The starting design was a 114-residue nanobody set against a phage head-tail joining protein from Bacillota.

Target sequence: MRYRNKLELYGSSLVENELGELSKDFGKIKDVYCEIIPSHGGVKSIGGTEVEESFTMQRIFIRKKSIKEPKIDMYFKDSLGCKYEVLDFFPNYKNNAEWEFRTRINYE

Starting binder: QVQLQESGGGLVQAGGSLRLSCAASGSLSSNSSMGWYRQAPGKQREFVAISNEGGTFYAGSVKGRFTISRDNAKNTVYLQMNSLEPEDTAVYYCNVFNRNTLYWGQGTQVTVSA

Numbering runs sequentially along each chain, without an antibody scheme. The binder's CDR3 and the framework just after it lay along the target's Gly42 to Ile46 strand, joined by backbone hydrogen bonds. Binder Phe97 rested on target Met57, Leu87 and Arg102, while CDR1 and CDR2 reached target Asp88, Phe89 and their surroundings. All structures and outcomes here were predicted and scored at the interface by computer, not measured.

## Candidate 1

Ser33→Glu and Phe57→Asp replaced a serine hydrogen-bonded to target Asp88 and a ring lying against target Phe89. The predicted loss was large. The binder could not be placed reliably, possibly because Glu33 would bring a negative charge up to that aspartate.

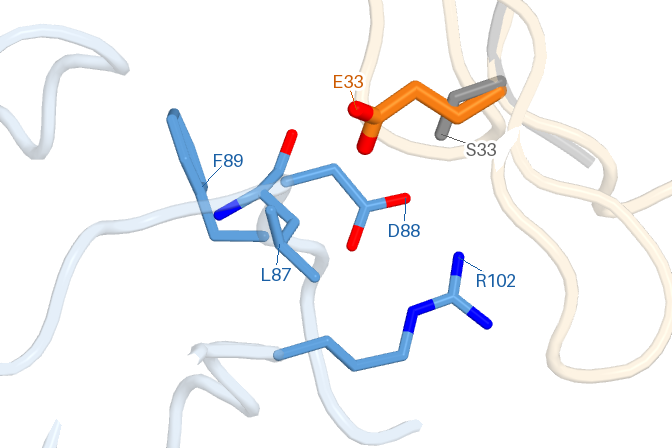
Ser33→Glu laid onto the earlier pose, old side chain gray and new orange, with target Leu87, Asp88, Phe89 and Arg102 in blue. Here and below, any dashes link polar atoms that lie close in one sampled model; the text goes by what most predictions agree on, which may be fewer bonds.

## Candidate 2

Next came Asn31→Gly, Phe57→Trp and Asn100→Lys. The old residues met target Arg102, Phe89, and Gly42 with Met57, respectively. This was a far poorer predicted binder, with no dependable placement. Lysine may have been unwelcome near the target's arginines, but its effect was not isolated.

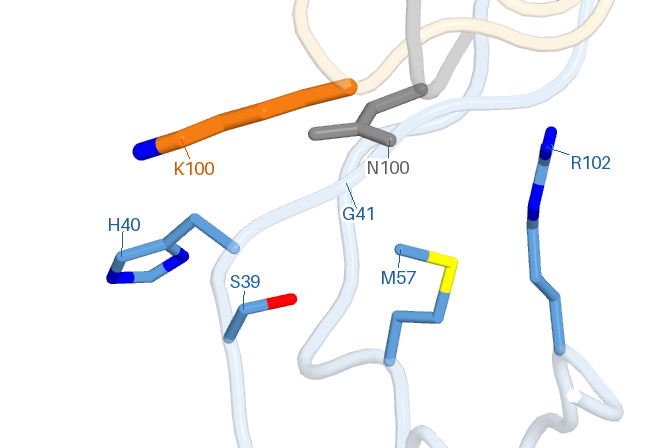
Asn100→Lys beside target Ser39, His40, Met57 and Arg102.

## Candidate 3

Asn52→Arg, Phe57→Ala and Leu102→Phe changed the binder's partners for target Phe89 and a leucine backbone-bonded to target Gly42 and Lys44. The modelled interaction got much weaker. No trustworthy pose emerged, leaving no contacts to explain why.

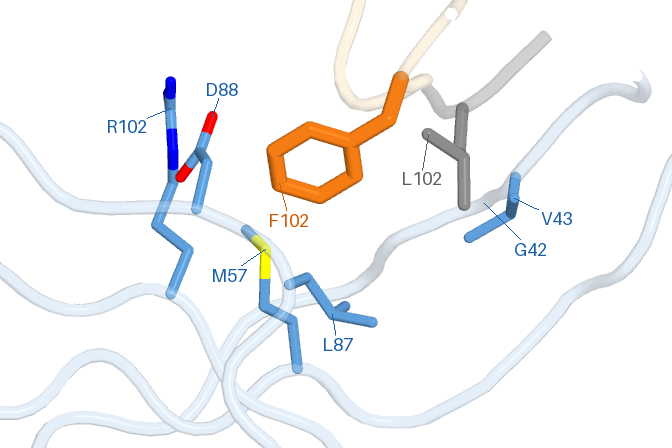
Leu102→Phe among target Gly42, Val43, Met57 and Leu87.

## Candidate 4

Phe97→Leu and Asn100→Phe both fell in CDR3. The phenylalanine had covered target Met57, Leu87 and Arg102, while the asparagine touched target Met57 and shared a backbone bond with Gly42. The pair gave a predicted gain and became the working design.

Leu97 kept the same partners, and Phe100 held the backbone bond while spreading across target Ser39, Met57 and Arg59. Binder Leu102 also gained target Val43 and Leu87, and binder Arg99 made a backbone hydrogen bond to target Arg102. Together, the swaps probably covered this largely nonpolar patch more snugly.

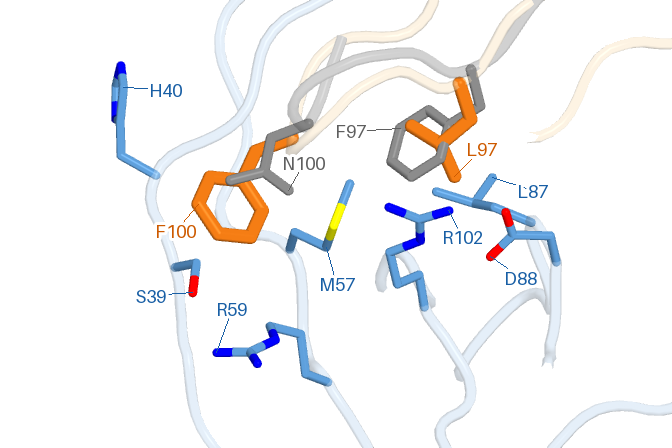
Asn100→Phe and Phe97→Leu with target Ser39, Met57, Arg59, Leu87 and Arg102.

## Candidate 5

This combined Asn52→Leu, Leu97→Tyr and Thr101→Ile. Asn52 had hydrogen-bonded to the backbone of target Phe89, Leu97 sat on the target's Met57 patch, and Thr101 leaned on target Lys44. It was far inferior by the score.

The binder shifted, putting Leu52 on target Phe90 and Ile101 on target Gly42, while Tyr97 missed target Leu87. Leucine's side chain cannot hydrogen-bond, which may have loosened CDR2.

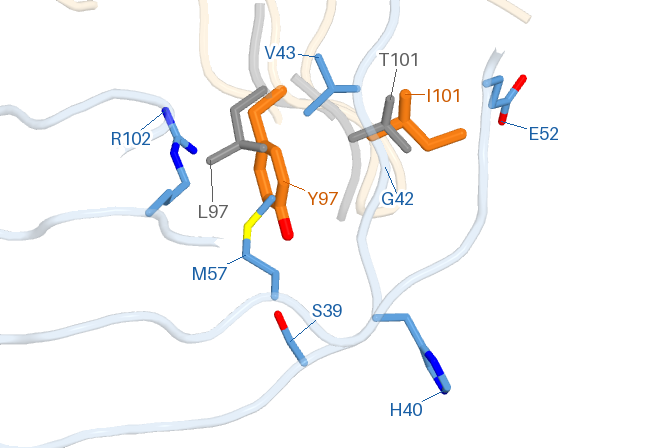
Leu97→Tyr and Thr101→Ile near target Gly42, Met57 and Arg102, with the old binder laid onto the new pose.

## Candidate 6

Gly54→Ala, Phe57→Tyr and Phe100→Leu altered a glycine grazing target Phe90 and Pro91, the ring on target Phe89, and the ring spanning target Ser39, Met57 and Arg59. They were predicted to diminish binding sharply.

Ala54 and Tyr57 behaved much as before, but Leu100 fell short of target Arg59, and binder Glu53 left target Phe90. Thinner coverage at position 100 plausibly contributed.

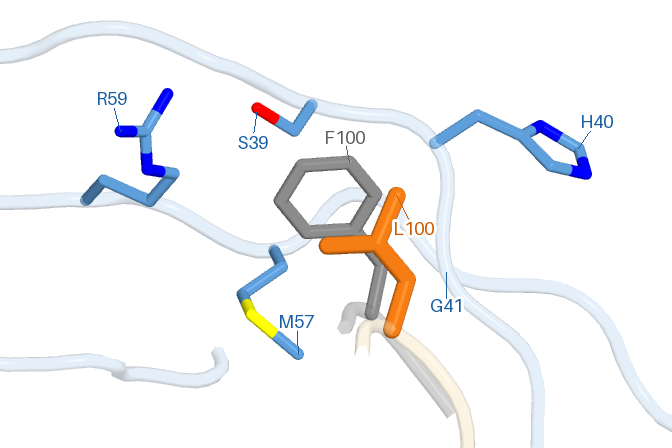
Phe100→Leu beside target Ser39, Met57 and Arg59.

## Candidate 7

Glu53→Gly removed a side chain resting on target Phe90, and Leu97→Phe restored the original ring over the target's Met57 patch. A large predicted loss followed.

Gly53 only brushed target Pro91, while Phe97 kept leucine's partners and added target Asp88. A floppier CDR2 or crowding beside binder Phe100 could be responsible.

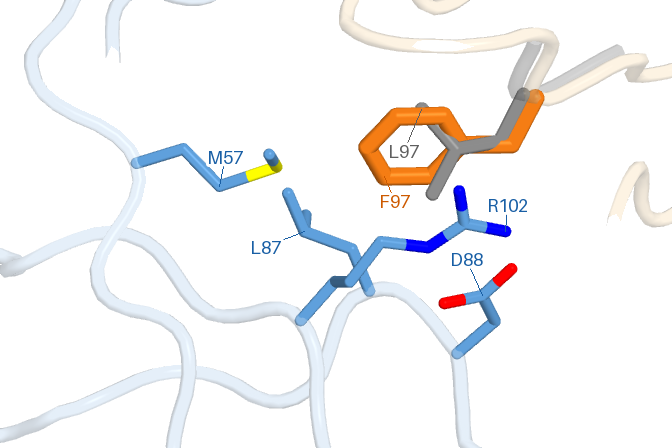
Leu97→Phe with target Met57, Leu87, Asp88 and Arg102.

## Candidate 8

The swaps were Ser32→Asn, Ser33→Asn and Gly54→Tyr. Ser33 had bonded to target Asp88, whereas Ser32 merely skimmed target Arg102, and Gly54 target Phe90 and Pro91. The result was a poorer predicted binder.

Asn33 preserved the hydrogen bond and Asn32 found no lasting partner. Tyr54 settled on target Phe90 and Pro91, perhaps displacing binder Glu53, which lost its contact there.

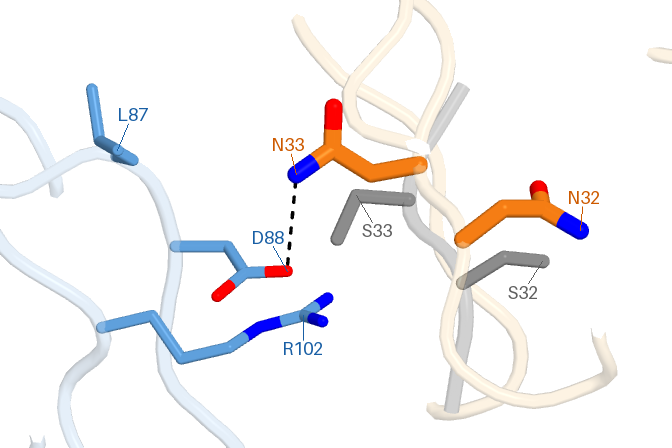
Ser33→Asn and Ser32→Asn near target Leu87, Asp88 and Arg102.

## Candidate 9

Asn31→Leu, Leu97→Glu and Arg99→Tyr each replaced a residue touching target Arg102, the first and last through backbone hydrogen bonds. The modelled interaction became far weaker.

In a shifted pose, Glu97 formed salt bridges with target Arg59 and Arg102, but Leu31 and Tyr99 had no steady partners, and binder Ser33 lost target Asp88. The new charge pairs apparently could not repay the lost packing and hydrogen bonds.

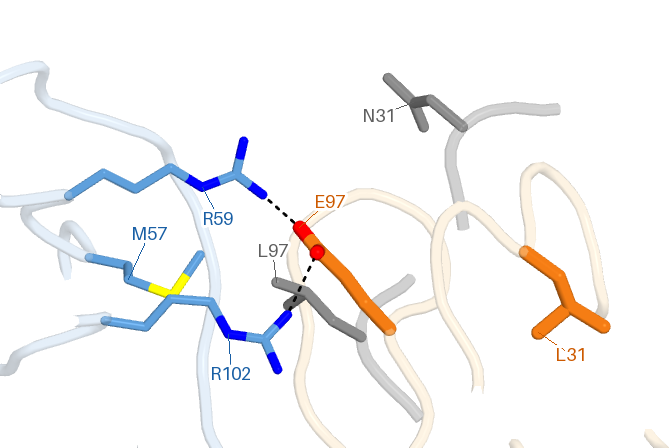
Leu97→Glu and Asn31→Leu with target Met57, Arg59 and Arg102, the old binder overlaid on the new pose.

## Candidate 10

Leu97→Tyr and Arg99→Gly changed the leucine on the target's Met57 patch and the arginine backbone-bonded to target Arg102. By the score this was greatly inferior, and its placement was uncertain. Tyrosine also featured in candidate 5, suggesting a poor fit at 97, though it was never tried alone.

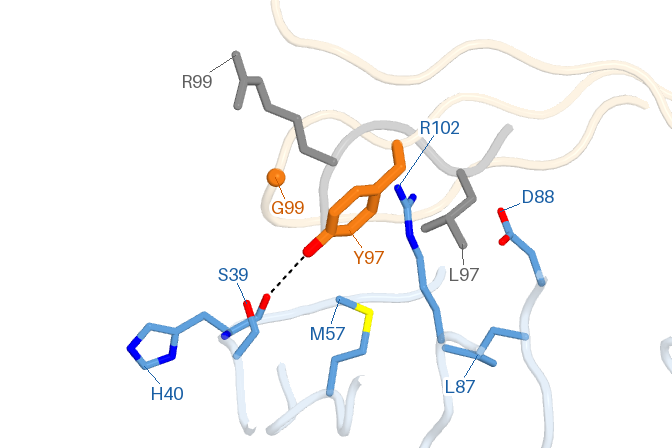
Leu97→Tyr and Arg99→Gly near target Met57, Leu87 and Arg102.

## Candidate 11

Ile50→Phe, Phe57→Ile and Tyr103→Ser replaced residues lying against target Ile72, Phe89 and Lys44, respectively. They brought a steep predicted loss.

The binder moved, with Phe50 on target Phe90, Ile57 on target Pro91 and Tyr93, and Ser103 without a stable contact. Extra bulk at 50 may have pushed CDR2 along the surface.

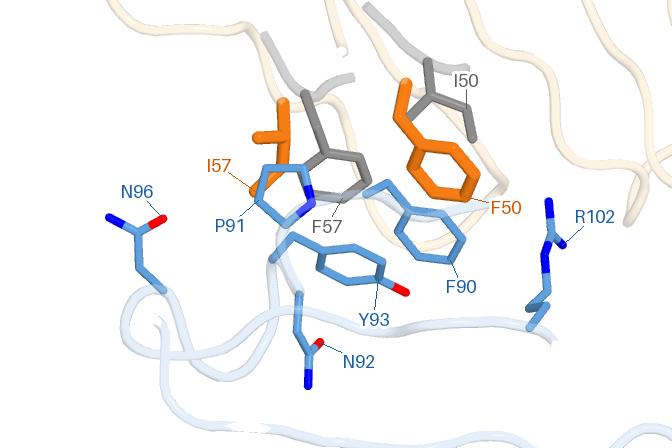
Phe57→Ile and Ile50→Phe by target Phe90, Pro91 and Tyr93, with the old binder laid onto the new pose.

## Candidate 12

Asn31→Trp and Ser33→Arg enlarged the CDR1 residues that met target Phe90 and Arg102, and target Asp88, respectively. This made a much poorer predicted binder, which could not be positioned with confidence. Arginine can pair with aspartate, but there may have been too little room for such large side chains.

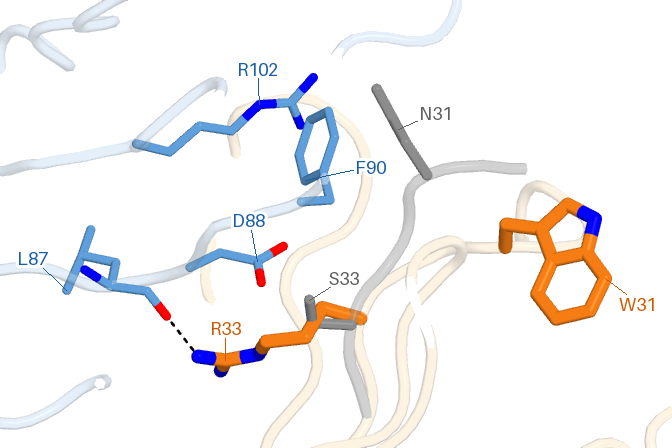
Ser33→Arg and Asn31→Trp with target Asp88, Phe90 and Arg102.

## Candidate 13

Asn52→Lys, Leu97→Phe and Phe100→Asp changed the hydrogen-bond partner of target Phe89 and two residues covering target Met57. The set was predicted to diminish binding greatly.

The pose moved, Lys52 lay on target Phe90, and Phe97 missed target Leu87. Asp100 hardly reached the surface and lost the backbone bond to target Gly42. A small charged group likely suits this nonpolar spot badly.

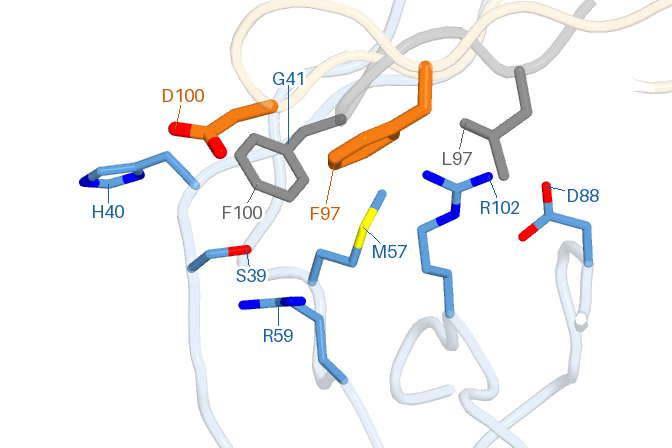
Phe100→Asp and Leu97→Phe near target Ser39, Met57, Arg59 and Arg102.

## Candidate 14

Here the swaps were Asn31→Asp, Ile50→Leu and Phe57→Asp. Asn31 had met target Phe90 and Arg102, Ile50 target Ile72, and Phe57 target Phe89. The modelled interaction got stronger, and this became the working design.

Asp31 kept the old contacts and added a salt bridge to target Arg102. Leu50 moved onto target Asp88. Asp57 formed a salt bridge with target Lys71 and a hydrogen bond to the backbone of target Ile72, although binder Lys63 now sat near that like-charged lysine.

Charge pairing probably helped, but no single swap can take the credit. Phe57→Asp had also appeared in candidate 1, which points suspicion at Ser33→Glu there, although the backgrounds differed.

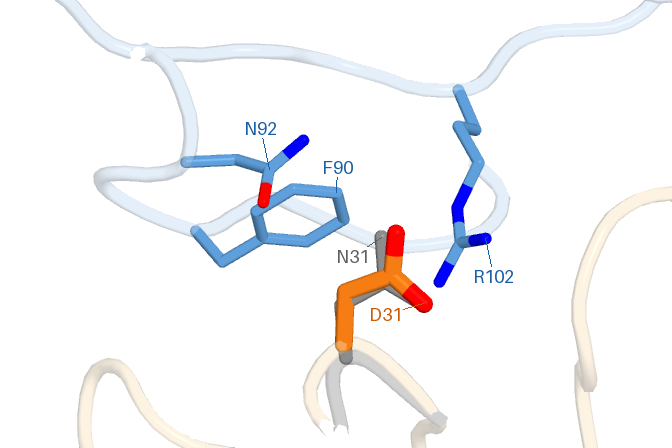
Asn31→Asp beside target Phe90, Asn92 and Arg102.

## Candidate 15

Asn52→Val and Phe100→Leu replaced the amide bonded to target Phe89 and the ring on target Ser39 and Met57. The outcome was a large predicted loss.

Val52 touched target Phe89 without a hydrogen bond, and Leu100 no longer reached target Ser39. Binder Arg99 also lost its bond to target Arg102, so both loops probably sat more loosely.

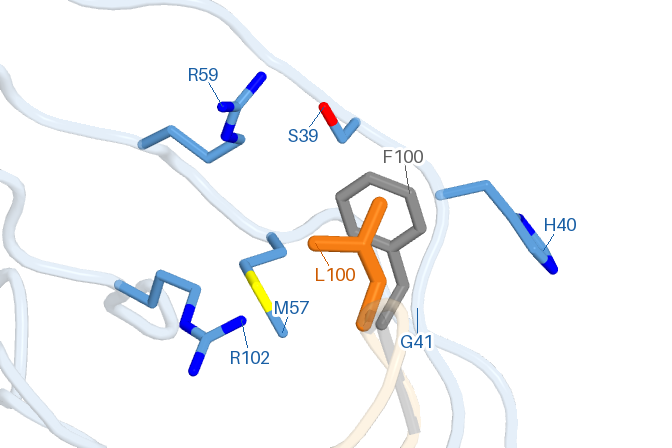
Phe100→Leu with target Ser39, Met57, Arg59 and Arg102.

## Candidate 16

Asn52→Gln, Asp57→Arg and Tyr58→Leu altered the residue bonded to target Phe89, the salt-bridge partner of target Lys71, and a tyrosine just grazing that lysine. The candidate was far inferior by the score and had no reliable pose. Repulsion between Arg57 and target Lys71 is a reasonable guess.

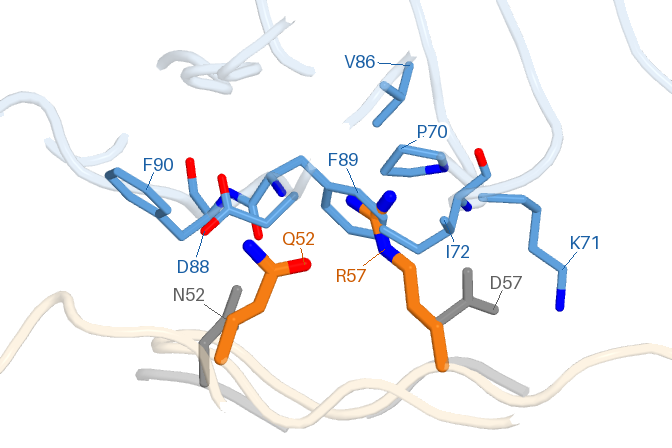
Asp57→Arg and Asn52→Gln laid onto the earlier pose, near target Lys71, Ile72 and Phe89.

## The resulting design

Candidate 14 was the best overall, carrying Phe97→Leu and Asn100→Phe from candidate 4 plus Asn31→Asp, Ile50→Leu and Phe57→Asp. It was a better predicted binder than the start, with an interface modelled at moderate confidence.

Final binder: QVQLQESGGGLVQAGGSLRLSCAASGSLSSDSSMGWYRQAPGKQREFVALSNEGGTDYAGSVKGRFTISRDNAKNTVYLQMNSLEPEDTAVYYCNVLNRFTLYWGQGTQVTVSA

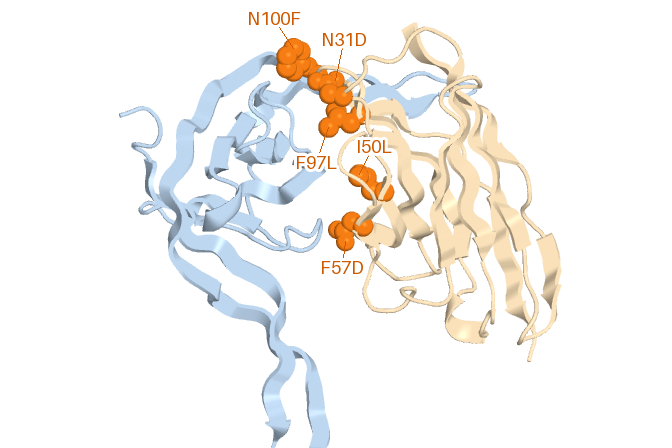
The final complex, target pale blue and binder pale orange, with side chains that differ from the start as orange spheres.

The predictions favored a binder whose backbone at 100, 102 and 104 paired with the target's Gly42 to Ile46 strand. Beside that strand, they favored nonpolar cover for target Met57 and Leu87, supplied by binder leucines at 97 and 102 and an aromatic ring at 100. At target Asp88 and Phe89 they preferred small hydrogen-bonding partners, binder Ser33 and Asn52, flanked by aspartates at 31 and 57 facing target Arg102 and Lys71.

Because swaps always came in groups, the cautions are inferences. The predictions argued against long or charged residues at binder position 33, replacing Asn52, tyrosine or glutamate at 97, smaller or charged residues in place of Phe100, and positive charge at 57. Every candidate that shifted the pose was a much poorer predicted binder despite its new contacts, so the favored route was to add interactions while leaving the existing hydrogen bonds in place.